Client: What is the target, and where does the binder sit on it?

Consultant: It is a ferrous iron transporter FeoA-like domain-containing protein from Fundidesulfovibrio. The site combines a helical surface with the exposed edge of a neighbouring strand. All structures and outcomes here are computed predictions, with no experimental confirmation.

Client: The target sequence is: MVPLKDCPEGSVVRIEDLHGDPLCRGRLCALGITPGVEARVCADGDCCRIRVRGGEFCLGAEMAGRVMVSHIREA

The starting binder is a nanobody with this sequence: QLQLVESGGGLVQAGGSMRLSCAASGSSSNSMSGWHRQAPGKQRELVAAIDDDIMYIDDSVKGRFTISRDNTKNTVYLQMNSLKVEDTAVYYCARIVFTRTLEIYWGQGTQVTVSS

Predicted structure:
């Protein structure tokens, strides 16, 4: 289980846990970034860019460090 | 109580551009701003959202719509480019306030109509 921010572009991951305070976790949950959800890491840049369901998220480095994932498929 | 006022909607030809604005009156902290839309006969859907750490954009509008904000004016914008007839809907701005619970405040909505 690794932080999302450490996953390379092209990774397909499953969200396993959300770290951080309750307000941080509430924001992620409100957007559907919750344990059990699959995501694809799209690109590095100013933010950690992931695709979840039918949309794309740009997460700041601190927030991406609080999303713990496991790899489903390597690129 | 937080009040949201949308502006900027109207009629536009396909391929055109439009910018929606959402001004908030009242104070809130620990909140997320978003734009939703509802086409006739469909459910209201989230189009874009933004806060200090997160930006979300729906796949149906990625590359065409951009959400931004001006914290000094407590205003959130939705820049809509390359508009399609399928983008026709009532657009609602929303503010999600994260306290011990989730509280959602909605604007009244503004009609966007894209003609071919």
């Amino acid at each position: 289980m690794v932080p999302l921010k450490d996953c390379p572009e092209g990774s397909v991951v499953r969200i396993e846990d959300l770290h951080g305070d309750p307000l941080c976790r509430g924001r992620l949950c409100a957007l559907g970034i919750t344990p059990g959800v699959e995501a694809r890491v799209c690109a590095d840049g100013d933010c950690c860019r992931i695709r979840v369901r039918g949309g794309e998220f740009c997460l700041g480095a601190e927030m991406a460090g609080r999303v713990m994932v496991s790899h489903i498929r390597e690129a | 109580q937080l009040q949201l006022v949308e502006s900027g909607g109207g009629l536009v030809q396909a391929g055109g551009s439009m910018r929606l604005s959402c001004a908030a009156s009242g104070s809130s902290s620990n909140s997320m701003s978003g734009w939703h839309r509802q086409a006739p006969g469909k459910q209201r859907e989230l189009v874009a959202a933004i806060d200090d750490d997160i930006m979300y954009i729906d796949d149906s509008v990625k590359g065409r719509f951009t959400i931004s904000r001006d914290n000094t004016k407590n205003t959130v914008y939705l820049q809509m480019n390359s508009l399609k007839v399928e983008d026709t809907a009532v657009y609602y701005c929303a503010r999600i306030v994260f306290t011990r619970t989730l509280e959602i405040y909605w604007g009244q909505g503004t009609q966007v109509t894209v003609s071919s």

Each design is built on the best one so far, the reference, and compared with it. What happens with binder Ile54 to Leu together with Tyr56 to Val?

Consultant: The pair is predicted to impair binding severely. In the reference's CDR2, Ile54 rests against target Leu31, Leu59 and Met63, while Tyr56 covers target Gly55 and Phe57. The variant cannot be placed reliably. Both new side chains are hydrophobic, so shape may be the problem, but neither substitution can be blamed separately.

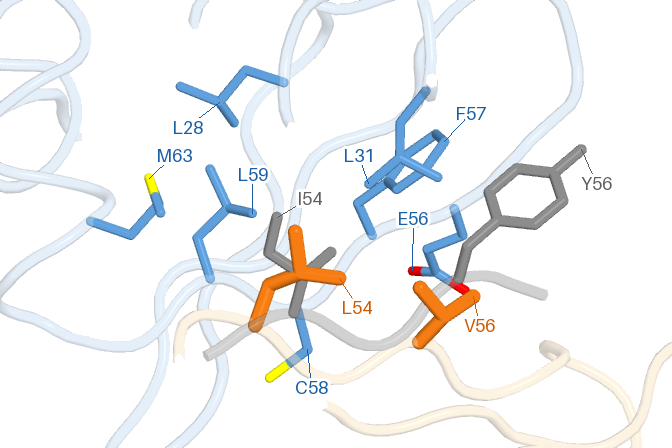
Binder Ile54 to Leu and Tyr56 to Val, with old side chains gray, new ones orange, and target residues including Leu31, Phe57 and Met63 blue. Dashes in these pictures mark polar contacts in a single prediction; a bond that most other predictions lack is treated as absent in the text.

Client: What about binder Thr99 to Met?

Consultant: Predicted binding is essentially unchanged. This CDR3 residue only grazes target Leu23, and the longer methionine does no more, so the starting design remains the reference.

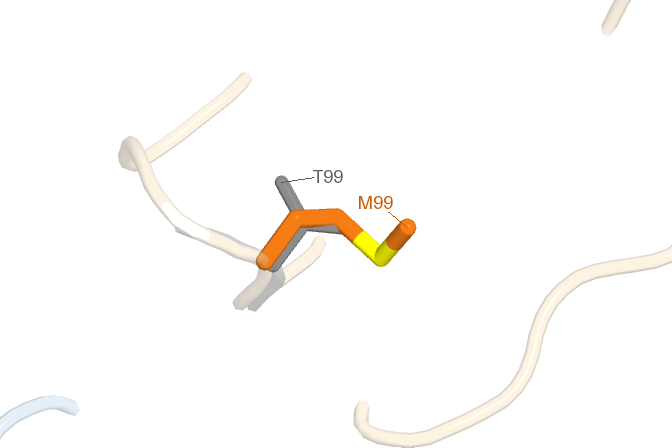
Binder Thr99 to Met, with no target residue near enough to be shown.

Client: And binder Asn30 to Phe with Met55 to Tyr?

Consultant: Together they make little difference to predicted binding, and neither is kept. In CDR1, Phe30 leans on target Leu23, which asparagine hardly reaches, and binder Phe98 also gains contact with that leucine, without evident benefit. In CDR2, residue 55 keeps its backbone hydrogen bond to the backbone of target Cys58, a bond that either side chain allows.

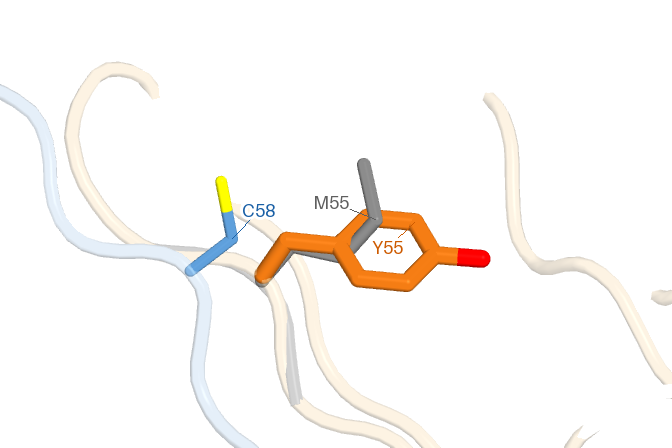
Binder Met55 to Tyr beside target Cys58.

Client: How does binder Asp51 to Lys fare?

Consultant: It is predicted to impair binding greatly. Asp51, in CDR2, forms a salt bridge with target Arg27 on the helical surface. With lysine, no dependable complex emerges, probably because a positive charge now faces another where there was an attraction.

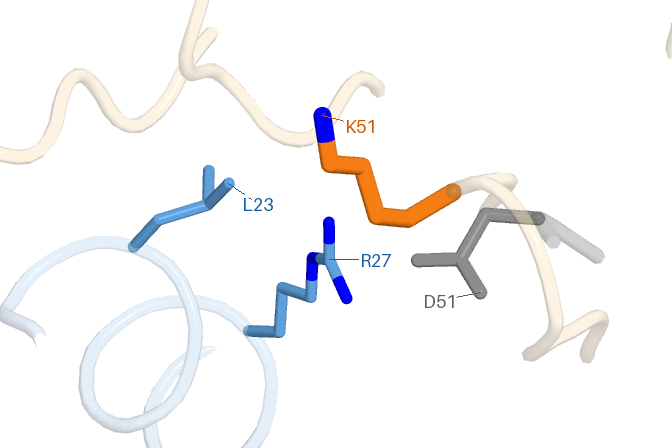
Binder Asp51 to Lys near target Leu23 and Arg27.

Client: What does binder Asp53 to Leu do?

Consultant: This substitution is predicted to impair binding. Asp53, also in CDR2, lies against target Arg27 and Met63, forms a salt bridge with that arginine, and shares a backbone hydrogen bond with target Gly60. The leucine design's position on the target is uncertain. A branched, oily side chain may be a poor neighbour for the charged arginine.

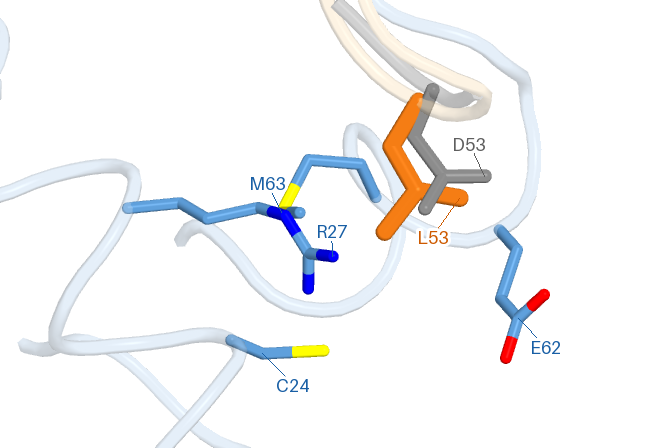
Binder Asp53 to Leu among target Cys24, Arg27, Glu62 and Met63.

Client: And binder Asp53 to Glu?

Consultant: Binding is predicted to stay about level. Glutamate preserves the salt bridge to target Arg27, the bond to Gly60 and the contact with Met63. It adds a hydrogen bond to the Met63 backbone, and binder Asn30 settles against target Leu23. However, it also approaches the like charge of target Glu62, which may cancel those gains. Asp53 stays.

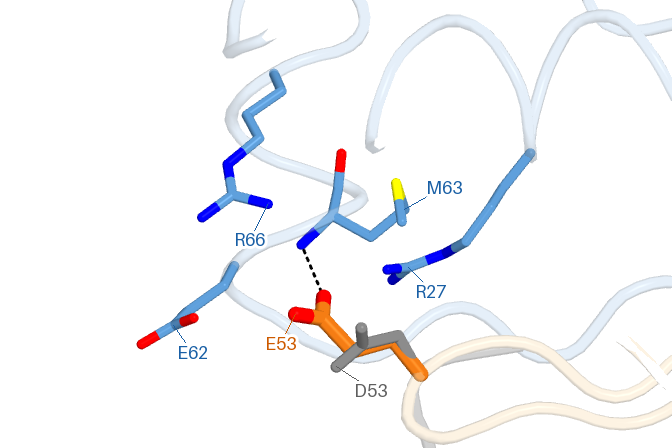
Binder Asp53 to Glu with target Arg27, Glu62, Met63 and Arg66.

Client: What comes of binder Tyr56 to Asn?

Consultant: The change is predicted to impair binding. Tyrosine spreads its ring over target Gly55 and Phe57, whereas the asparagine design has no trustworthy placement. A small polar amide probably cannot cover that stretch of strand.

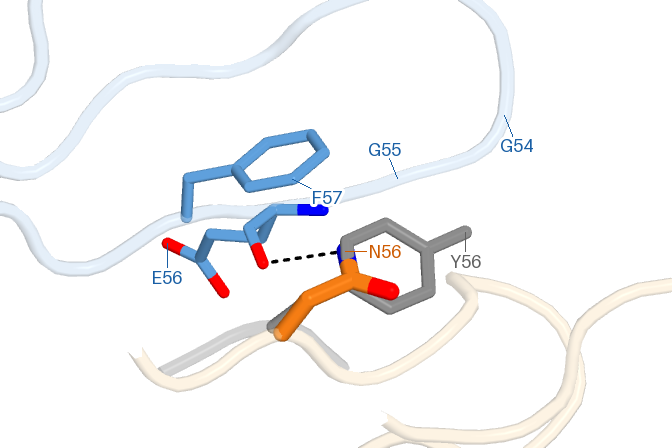
Binder Tyr56 to Asn alongside target Gly54 through Phe57.

Client: How about binder Asp53 to Gln?

Consultant: No appreciable change in binding is predicted, so the reference stands. Glutamine keeps the backbone bond to target Gly60 and the contact with Met63, but gives up the salt bridge to Arg27. Taken with leucine and glutamate, this suggests that position 53 needs polarity more than a negative charge.

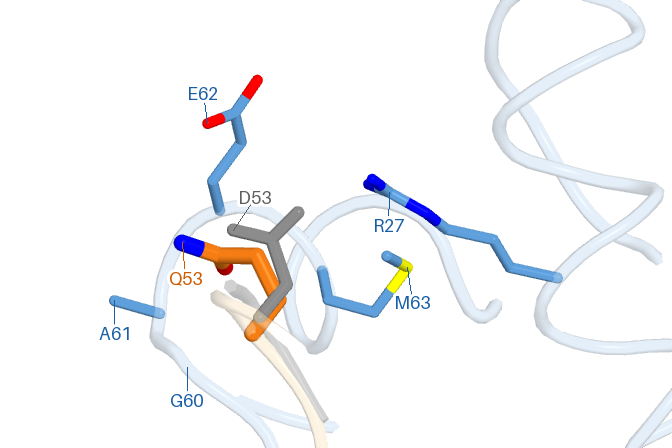
Binder Asp53 to Gln near target Arg27, Gly60, Glu62 and Met63.

Client: What happens with binder Met32 to Trp?

Consultant: Tryptophan is predicted to impair binding. Met32, in CDR1, touches target Leu31, and after the substitution the binder finds no convincing fit. The large, rigid ring may be too bulky for a space that flexible methionine can occupy.

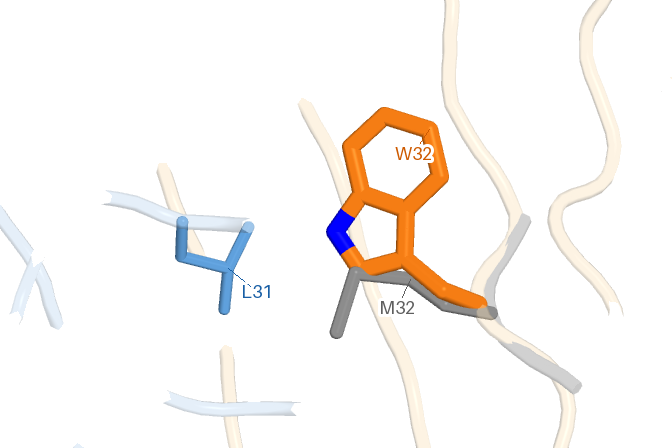
Binder Met32 to Trp beside target Leu31.

Client: And binder Tyr56 to Leu?

Consultant: That is predicted to impair binding too. The arrangement becomes too uncertain to say what replaces tyrosine's contacts with target Gly55 and Phe57. Hydrophobicity alone seems insufficient, perhaps because a flat ring lies better over glycine, which leaves the backbone exposed.

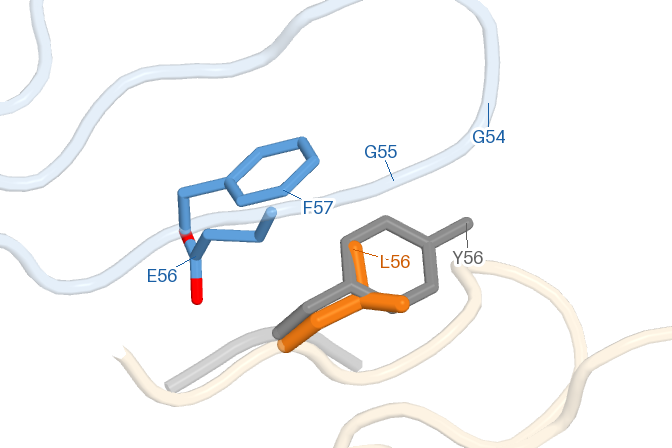
Binder Tyr56 to Leu with target Gly55, Glu56 and Phe57.

Client: What about binder Tyr56 to Ile?

Consultant: Predicted binding is sharply impaired. The ring's contacts with target Gly55 and Phe57 have no reliable counterpart, since the complex is poorly defined. Isoleucine branches close to the backbone and presumably lacks the reach and flat face of tyrosine.

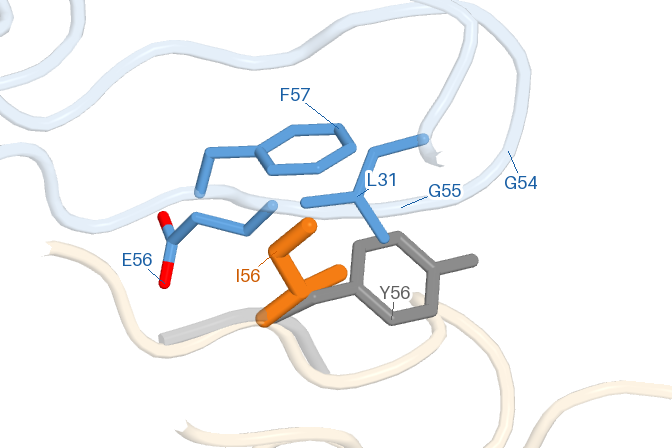
Binder Tyr56 to Ile, overlaid on the reference's pose, near target Leu31, Gly55 and Phe57.

Client: How does binder Met32 to Ile fare?

Consultant: It is predicted to improve binding greatly, and this design becomes the reference. Ile32 retains the contact with target Leu31 and also meets Arg27. Elsewhere, binder Ile54 gains target Arg27 and Phe57, and binder Phe98 gains target Leu23. Unlike tryptophan, a compact hydrophobic side chain seems to let the surrounding loops settle closely onto the target.

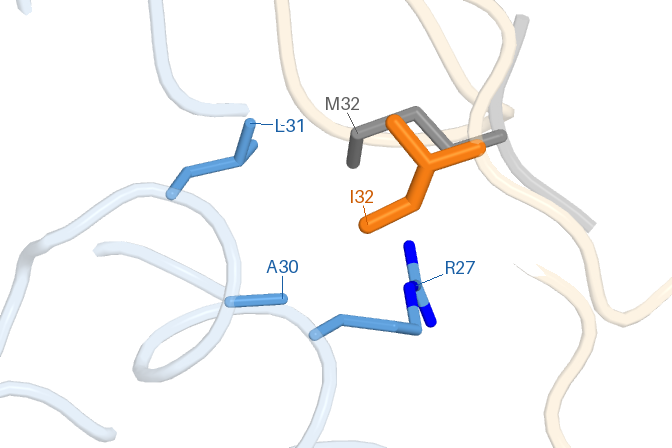
Binder Met32 to Ile among target Arg27, Ala30 and Leu31.

Client: What does binder Asp58 to Thr do?

Consultant: Threonine is predicted to improve binding, and it joins Ile32 in the reference. Aspartate at this CDR2 position merely brushes target Gly54 and Gly55, while Thr58 hydrogen bonds to the Gly54 backbone. Its small side chain carries a hydroxyl that can donate a hydrogen bond, as a charged aspartate cannot, which may explain the gain.

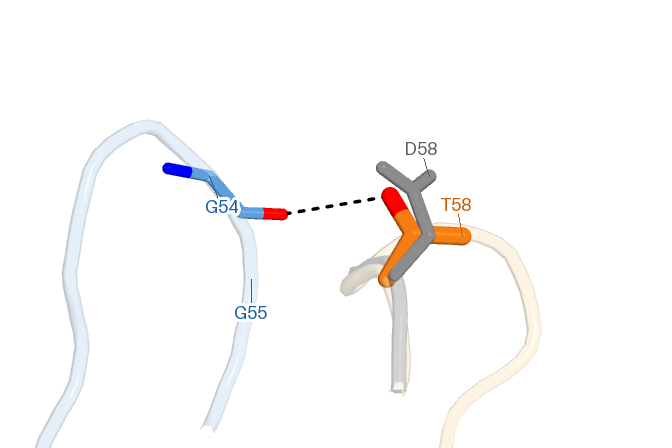
Binder Asp58 to Thr beside target Gly54 and Gly55.

Client: And binder Leu102 to Ile?

Consultant: Predicted binding hardly moves, and the substitution is not adopted. Leu102, in CDR3, only skims target Ala30, and isoleucine makes no consistent contact with the target, so there seems little to lose.

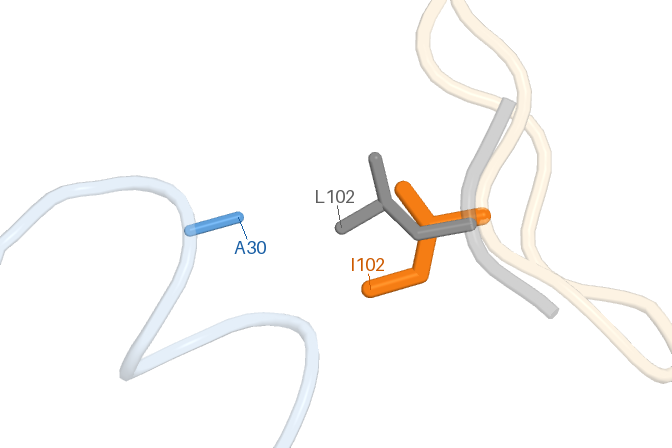
Binder Leu102 to Ile near target Ala30.

Client: What about binder Phe98 to Ile together with Leu102 to Ile?

Consultant: This combination is predicted to improve binding, and both substitutions enter the reference. In CDR3, Phe98 touches target Leu23, Gly26, Arg27 and Ala30. The smaller Ile98 keeps all but Ala30, which Ile102 now covers. Removing the ring may make room for the isoleucines to share the helix surface. Ile102 alone is neutral, but without a design isolating Ile98, it is unclear whether the gain needs both.

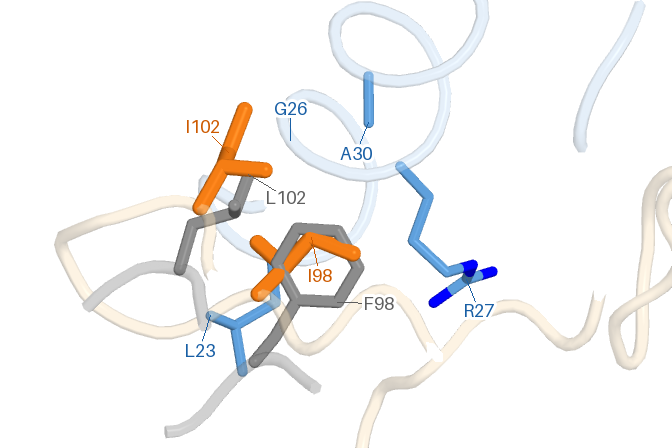
Binder Phe98 to Ile and Leu102 to Ile with target Leu23, Gly26, Arg27 and Ala30.

Client: What comes of binder Tyr56 to Arg?

Consultant: Arginine is predicted to impair binding heavily, so tyrosine stays. Arg56 still touches target Phe57 and adds a hydrogen bond to the backbone of target Leu31, but no longer covers Gly55. Binder Met55 gains packing against target Cys58, while binder Asn30 loses target Leu23 and binder Ile102 loses target Ala30. The new contacts apparently cannot make up for the missing ring and the looser fit along the helix.

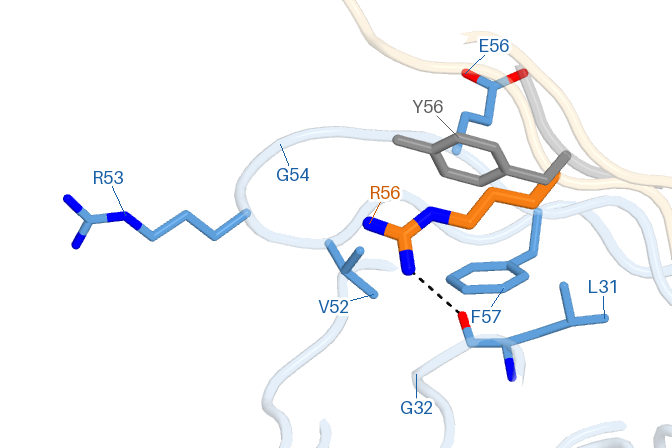
Binder Tyr56 to Arg amid target residues including Leu31, Gly54 and Phe57.

Client: How about binder Thr58 to Tyr?

Consultant: The substitution is predicted to impair binding and is not kept. Tyrosine rests against target Gly54 but lacks threonine's hydrogen bond to its backbone. As the comparison with aspartate also suggests, a short, well-placed hydroxyl seems to suit this loop.

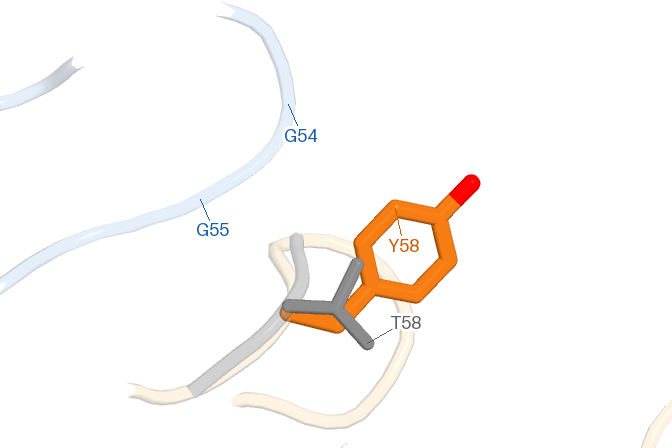
Binder Thr58 to Tyr next to target Gly54 and Gly55.

Client: Which design is best overall?

Consultant: The one combining binder Met32 to Ile, Asp58 to Thr, Phe98 to Ile and Leu102 to Ile. It is predicted to bind far better than the starting design, and its interface is modelled with confidence. Its sequence is: QLQLVESGGGLVQAGGSMRLSCAASGSSSNSISGWHRQAPGKQRELVAAIDDDIMYITDSVKGRFTISRDNTKNTVYLQMNSLKVEDTAVYYCARIVITRTIEIYWGQGTQVTVSS

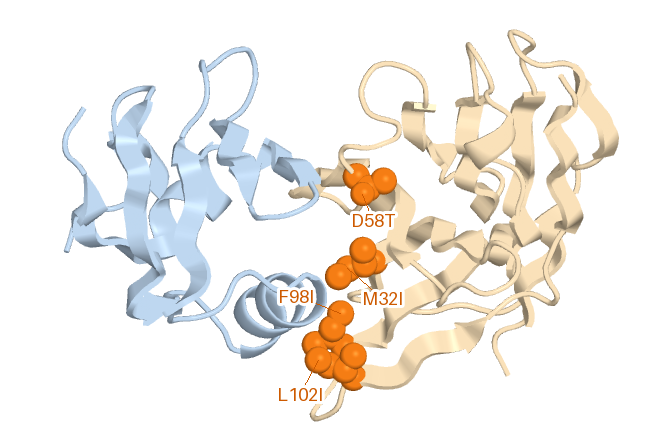
The whole final complex, with the target pale blue, the binder pale orange, and side chains that differ from the start as orange spheres.

Client: So what does this target want from a binder?

Consultant: Along the strand edge, the predictions favor backbone pairing, with binder Asp53, Met55, Ile57 and Asp59 bonded to target Gly60, Cys58, Glu56 and Gly54, respectively. They also favor binder Tyr56 lying over target Gly55 and Phe57, and a small hydrogen-bonding threonine at binder position 58. The binder's framework adds salt bridges, from Asp59 to target Arg51 and from Lys62 to target Glu56, although no substitution tests their importance.

On the helical surface, they favor compact hydrophobic side chains: isoleucines at binder positions 32, 54, 98 and 102 together cover target Leu23, Arg27, Ala30, Leu31 and Met63. Target Arg27 is best met by an acidic residue at binder position 51, with a polar one, not necessarily charged, at 53.

In the binder, the predictions argue against a positive charge at 51, leucine at 53, large rings at 32 or 58, and trading Tyr56 for an aliphatic, small polar or basic side chain.